User: The target is the chaperone NapD from Aggregatibacter actinomycetemcomitans, and the binder is an antibody Fv.

Target: MNKTDILTMEDAKDWHIVGLVVQGKPQKIPVIRTALLAIPHTEIPTFDENIGKIVAVMQSHDPHVLLKNMESVKEIDGVITVSLIYHQQDEQPE

Starting design: VH: QVQLVQSGAEVKKPGASVKVSCKASGYRFFLYPIHWVRQAPGQGLEWMGYIFALPEETKYNEKFKGKATMTSDTSASTAYMELSSLRSDDTAVYYCARVGFRYLALAYWGQGTTVTVSS VL: DIVMTQSPSTLSASVGDRVTITCKASQSIDKFLAWYQQKPGKAPKLLISDASRLQSGVPSRFSGSGSGTEFTLTISSLQPDDFATYFCQQDYDSSFTFGQGTKLEIK

Modelled complex:
Amino acid sequence: MNKTDILTMEDAKDWHIVGLVVQGKPQKIPVIRTALLAIPHTEIPTFDENIGKIVAVMQSHDPHVLLKNMESVKEIDGVITVSLIYHQQDEQPE
Amino acid sequence: QVQLVQSGAEVKKPGASVKVSCKASGYRFFLYPIHWVRQAPGQGLEWMGYIFALPEETKYNEKFKGKATMTSDTSASTAYMELSSLRSDDTAVYYCARVGFRYLALAYWGQGTTVTVSS
Amino acid sequence: DIVMTQSPSTLSASVGDRVTITCKASQSIDKFLAWYQQKPGKAPKLLISDASRLQSGVPSRFSGSGSGTEFTLTISSLQPDDFATYFCQQDYDSSFTFGQGTKLEIK
């Protein structure tokens, strides 16, 4: 964990990280990448346009904001499916 | 800080194999792929492929399919690249690299591992 | 694969000069282009992403421009530390192709 990750974790009690596989039309991959990066706290670790796939990482300390952001991906022009492949949250009790 | 530390230089004979390691620190290893890039002596950079732990996936540049095998050990935050059936033209520096935050450009590089194949 | 062609292959210049290195893509790659600097025996260093986005810690004398098929890296006033080889790379598609490099030499 780098210094930036440590500071982020210290600032948020309910910090959530999700990994997504976004399936889209191959020709739309550049447009989808641009739209994804407009979503706050969203990164694209990699993609493969030949199979229409983008791997995205999203984070938020507010799970309702995170869910809203995840749902917004489905509305991006060219997106076919969005699959959650990873979810991690801070382990503090409620 | 993201850091990538590679295994040391290797000298091999033709027909042998070599396994180069890349130990990552300073980030969640499984969330980002490790890319491999080759540079033959006096030559430019060549993208070889990547390995990703989540989803578990490898992608190879077609030129290196059958020559390179990429694996990882998430518990050790380490990626590996094995080169098989070594020939003299496999002599090169091999780098591991990771994309930067929010950008797909390769912002973090290992120091390189020199593999020399000679009779 | 998308072919990235750099020019010139070698560039001789003096400290204080303005230099420009060009990278041409075989098809439109929008703004999905990065520039790297590499010194002998060292790993490449990312200078610019997304054609024009200067990376943290990179001196402001470096700038990038372009979109589509033609891109430039400009050094406004060359310093001794800038003599190196420069590579462009596209990340428009997942072949991640590098240009062949431009060697920037003193004099």

What does the site look like?

Model: It is a patch of hydrophobic residues, including Pro45, Phe47, Val55 and Tyr86, mixed with charged ones such as Arg33, Glu43, Glu49 and Lys53. Target residues have no prefix, while H: and L: mark the binder's heavy and light chains, each numbered sequentially. All structures and binding changes here are computed predictions, not measurements.

User: What happens to affinity when the first trial changes H:Pro33 to Ile?

Model: Predicted affinity falls sharply. H:Pro33, in CDR-H1, rests against Pro45, and the variant has no reliable pose. A branched side chain may fit poorly there, or the loop may need proline's rigidity.

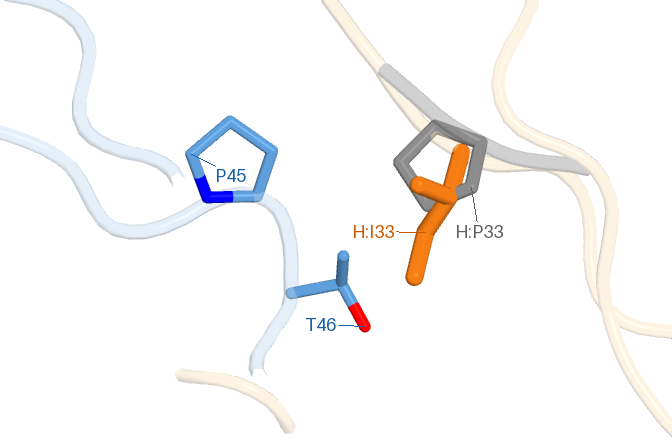
H:Pro33 to Ile is overlaid on the earlier pose near Pro45 and Thr46, with the old side chain gray, the new one orange and target residues blue. These views use one predicted model apiece and draw its polar contacts as dashes; the text counts only contacts that most of the models share.

User: Say we change H:Glu57 to Asp and H:Arg102 to Tyr in the starting design. Gain, loss or no real change?

Model: No real change is predicted, so neither edit stays. The shorter H:Asp57 loses the salt bridge to Lys53, and H:Tyr102 trades hydrogen bonds to the Leu37 and Thr42 backbone for contact with Met1. New contacts elsewhere, with Ile85 and the Phe47 backbone, may compensate.

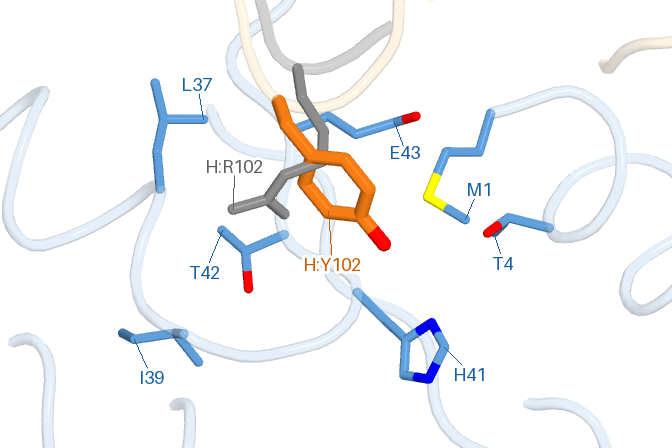
H:Arg102 to Tyr is shown with Met1, Leu37 and Thr42.

User: If H:Arg28 to Trp were the only difference, would binding remain the same?

Model: No, it is predicted to decrease greatly. H:Arg28 lies against Ile17 and hydrogen-bonds to Gln88. The variant cannot be placed with confidence, perhaps because a bulky ring cannot reproduce arginine's flexible, polar reach.

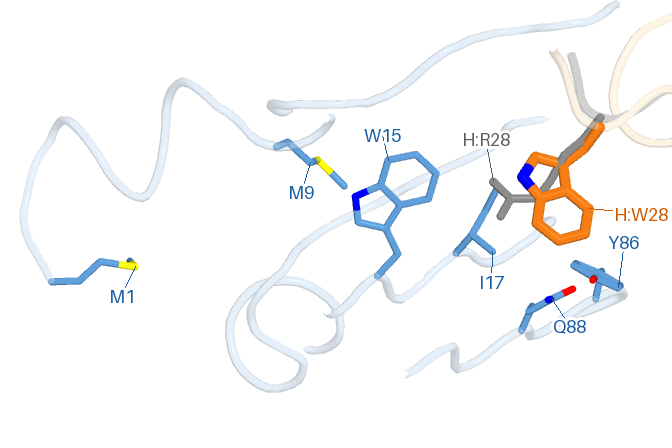
H:Arg28 to Trp is shown with Ile17, Tyr86 and Gln88.

User: Does L:Phe32 to Asp make the binder stickier?

Model: No, far less sticky in the prediction, with no dependable pose. This CDR-L1 ring covers Pro30 and Arg33. Aspartate could in principle pair with arginine, but the lost packing probably matters more.

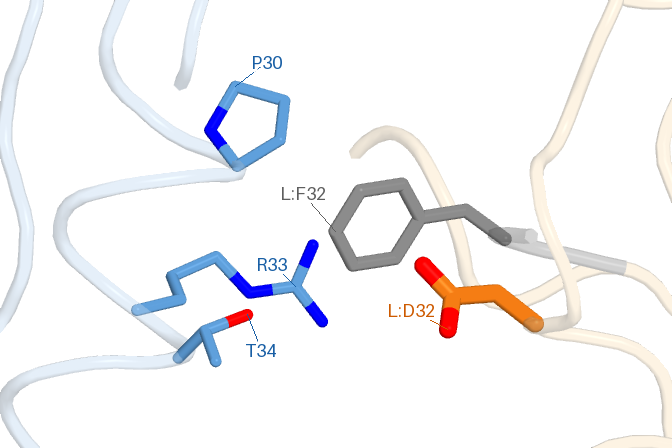
L:Phe32 to Asp is shown with Pro30, Arg33 and Thr34.

User: Do H:Arg28 to Phe and H:Phe30 to Asn tighten or loosen the modelled complex?

Model: They loosen the modelled complex and leave its pose uncertain. Phenylalanine cannot make arginine's hydrogen bond to Gln88, and asparagine removes a ring that meets Tyr86. This trial cannot separate the two effects.

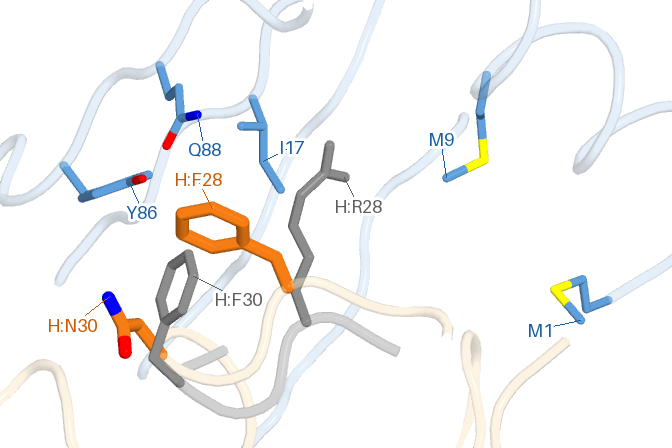
H:Arg28 to Phe and H:Phe30 to Asn are shown with Ile17, Tyr86 and Gln88.

User: What happens to affinity with H:Arg102 to His and L:Phe32 to Asp together?

Model: Computed affinity falls steeply, and no trustworthy pose emerges. The light-chain edit alone causes a large loss, so this says little about the histidine. The starting design remains the best design so far.

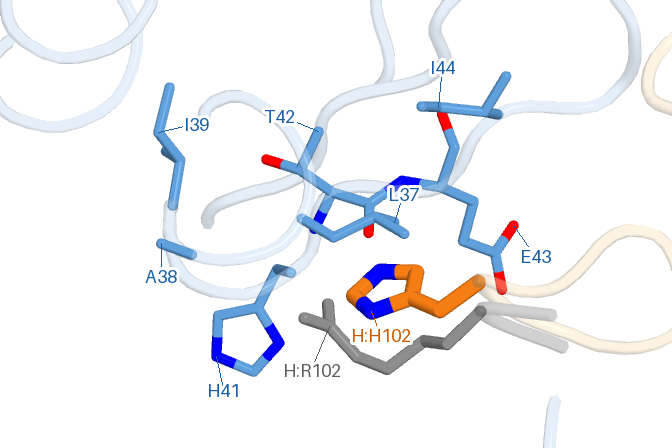
H:Arg102 to His is overlaid on the earlier pose near Leu37, Thr42 and Glu43.

User: Say we change L:Asp93 to Thr. Gain, loss or no real change?

Model: A predicted gain, making this the best design so far. L:Asp93, in CDR-L3, holds a negative charge close to Glu49. Threonine keeps the contact without the charge, which probably relieves repulsion. H:Arg102 also settles against Leu37.

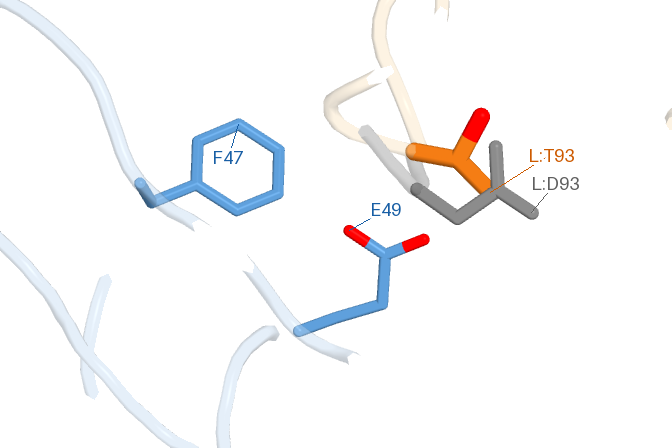
L:Asp93 to Thr is shown with Phe47 and Glu49.

User: If L:Thr93 to Ala were the only difference from that design, would binding remain the same?

Model: Yes, it is expected to stay about the same, so threonine remains. Alanine only grazes Phe47 and Glu49, while elsewhere H:Glu57 comes near the like-charged Asp48. Removing the acid at position 93 seems to matter more than threonine's own contact.

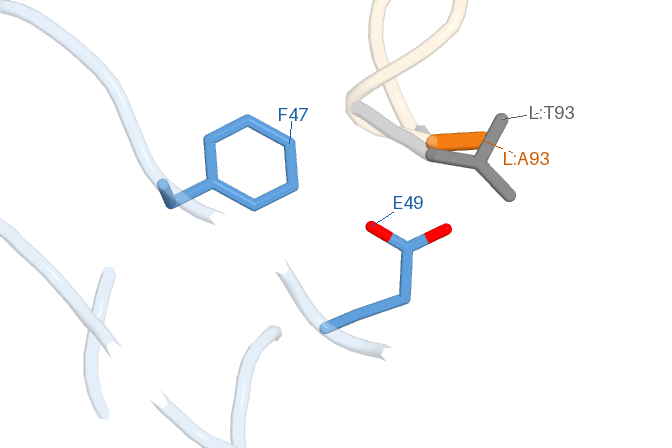
L:Thr93 to Ala is shown with Phe47 and Glu49.

User: Do H:Phe30 to Arg and H:Phe101 to Tyr make the binder stickier?

Model: No, about equally sticky as modelled, and neither is kept. H:Arg30 still leans on Tyr86 but loses the ring's contact with Gln88, and H:Tyr101 meets Glu43 as phenylalanine does. H:Arg102 stops packing against Leu37. Both edited positions keep a partner, which may explain the tolerance.

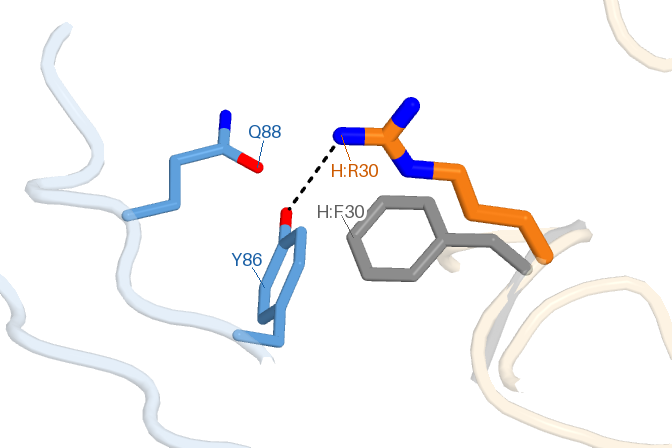
H:Phe30 to Arg is shown with Tyr86 and Gln88.

User: Do L:Asp91 to Tyr and L:Thr93 to Lys tighten or loosen the complex?

Model: Neither; modelled binding is essentially unchanged, so both are set aside. Position 91 hydrogen-bonds to Arg33 through its backbone, which tyrosine preserves. L:Lys93 touches Glu49 without forming a salt bridge, despite their opposite charges.

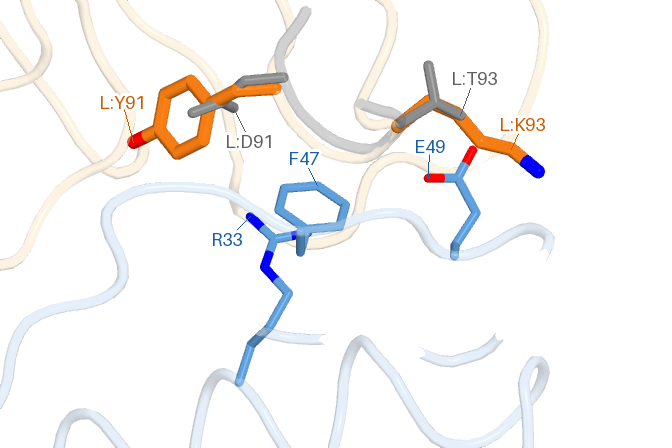
L:Asp91 to Tyr and L:Thr93 to Lys are shown with Arg33, Phe47 and Glu49.

User: What happens to affinity when H:Pro55 to Leu is introduced?

Model: Predicted affinity rises greatly, and the edit joins L:Thr93 in the best design so far. The CDR-H2 proline sits against the target's Val55, whereas leucine only brushes Lys53, Val55 and Ile85. Its neighbor H:Leu54 gains packing against Ile85, while H:Arg102 loses packing against Leu37. These contacts do not explain so large a gain, though removing proline may let the loop settle better.

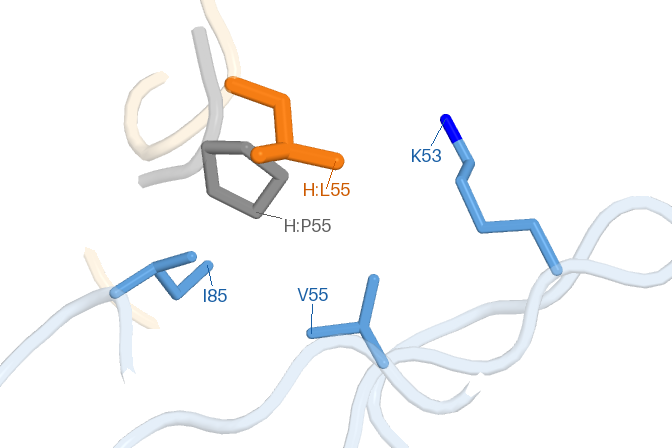
H:Pro55 to Leu is shown with Lys53, Val55 and Ile85.

User: Say we change H:Arg102 to His on its own. Gain, loss or no real change?

Model: No real change in computed binding, so arginine stays. Histidine gives up the hydrogen bond to the Leu37 backbone and only skims Leu37, Thr42 and Glu43. That bond apparently contributes little.

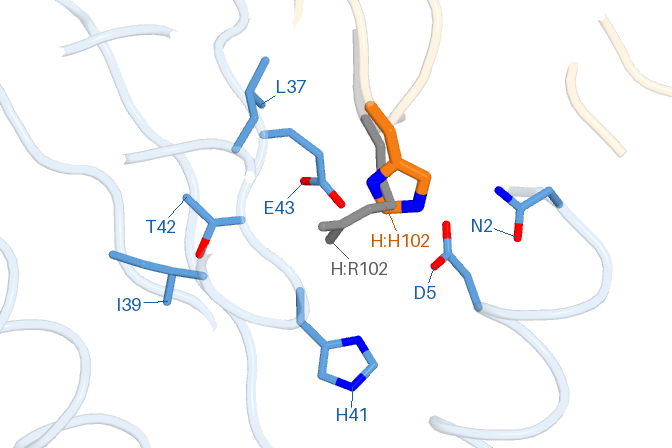
H:Arg102 to His is shown with Leu37, Thr42 and Glu43.

User: If H:Phe101 to Arg and H:Tyr103 to Ser were the only differences, would binding remain the same?

Model: No, it is predicted to increase, and both CDR-H3 edits enter the best design so far. H:Arg101 keeps the packing against Glu43 and adds a salt bridge. H:Tyr103 has no stable target contact, and serine scarcely reaches Leu37. Meanwhile, H:Arg102 loses its hydrogen bond to the Leu37 backbone. The new charge pair is a plausible cause, but neither edit is tested alone.

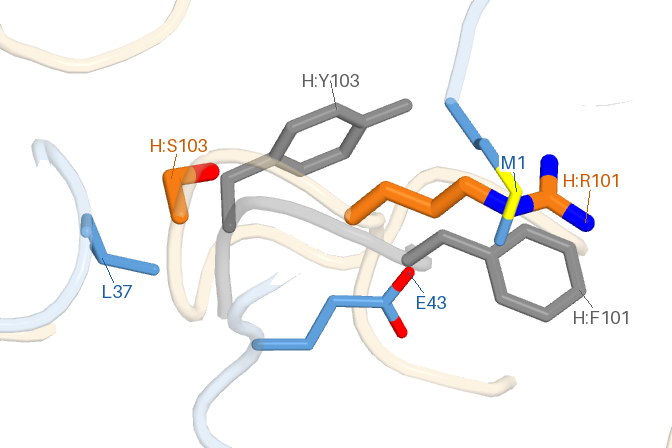
H:Phe101 to Arg and H:Tyr103 to Ser are shown with Met1, Leu37 and Glu43.

User: Does L:Tyr92 to Trp make the binder stickier?

Model: No, about equally sticky by prediction, so tyrosine stays. Tryptophan still covers Pro30, but its backbone no longer bonds to Arg33, and the salt bridge from H:Glu57 to Lys53 disappears. New packing of H:Tyr32 against Val57 and H:Tyr50 against Thr46 may offset those losses.

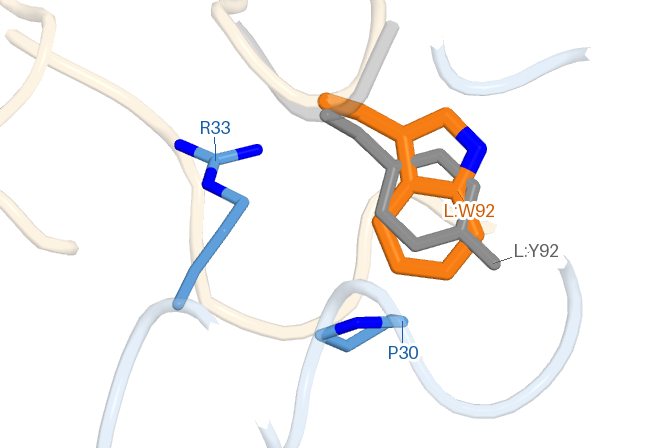
L:Tyr92 to Trp is shown with Pro30 and Arg33.

User: Do H:Phe30 to Asn and L:Ser52 to Thr tighten or loosen the complex?

Model: Neither; the modelled complex is about as tight, and neither edit is carried forward. H:Asn30 makes only faint contact with Tyr86, while H:Leu55 moves against Ile85. Neither L:Ser52 nor L:Thr52 steadily touches the target. This hints that H:Arg28 to Phe drives the loss when paired with the same asparagine, although the surrounding design differs.

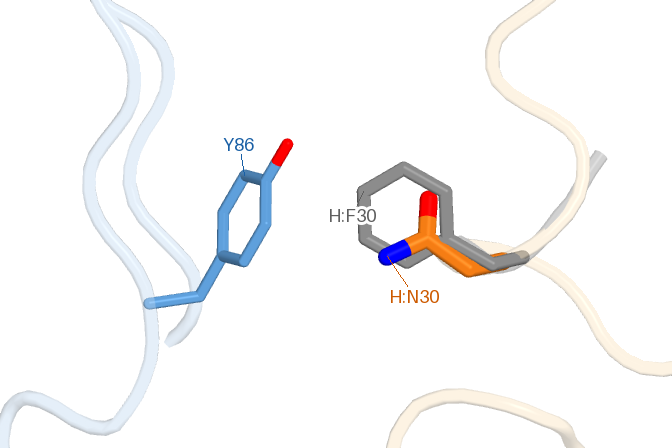
H:Phe30 to Asn is shown with Tyr86.

User: Which design is best overall?

Model: The one combining L:Asp93 to Thr, H:Pro55 to Leu, H:Phe101 to Arg and H:Tyr103 to Ser. Its predicted binding is far better than the starting design's, and its interface is modelled with confidence.

Final design: VH: QVQLVQSGAEVKKPGASVKVSCKASGYRFFLYPIHWVRQAPGQGLEWMGYIFALLEETKYNEKFKGKATMTSDTSASTAYMELSSLRSDDTAVYYCARVGRRSLALAYWGQGTTVTVSS VL: DIVMTQSPSTLSASVGDRVTITCKASQSIDKFLAWYQQKPGKAPKLLISDASRLQSGVPSRFSGSGSGTEFTLTISSLQPDDFATYFCQQDYTSSFTFGQGTKLEIK

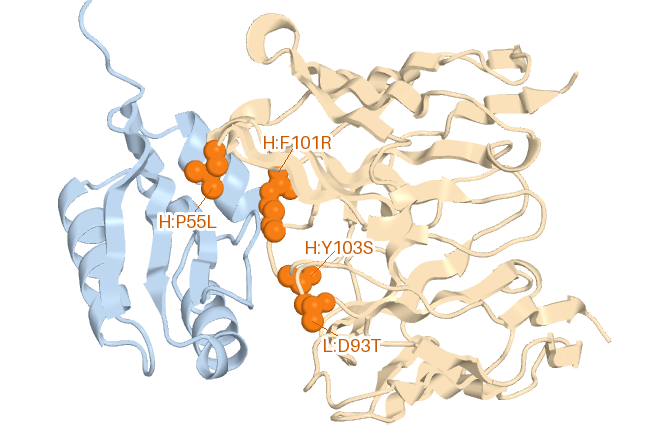
The whole complex shows the target in pale blue, the binder in pale orange and the side chains that differ from the start as orange spheres.

User: So what does this target want from a binder?

Model: The predictions favor keeping a long, polar arginine at H:28, which reaches Ile17, Gln88 and, in the final design, Asp90. They also favor proline at H:33 against Pro45 and an aromatic ring at L:32 over Pro30 and Arg33. H:Leu31, H:Tyr32, H:Phe52, H:Leu54 and H:Leu104 supply further packing, and L:Ser94 bonds to Phe47's backbone and Glu49, though no trial varies them.

Beside the target's acids, they favor a nonacidic residue at L:93 near Glu49, and arginine at H:101 facing Glu43, together with serine at H:103. Leucine is strongly preferred to proline at H:55, while H:30 and H:102 tolerate varied side chains. The choices to avoid, as predicted, are an aromatic at H:28, isoleucine at H:33, and aspartate at L:32 or L:93.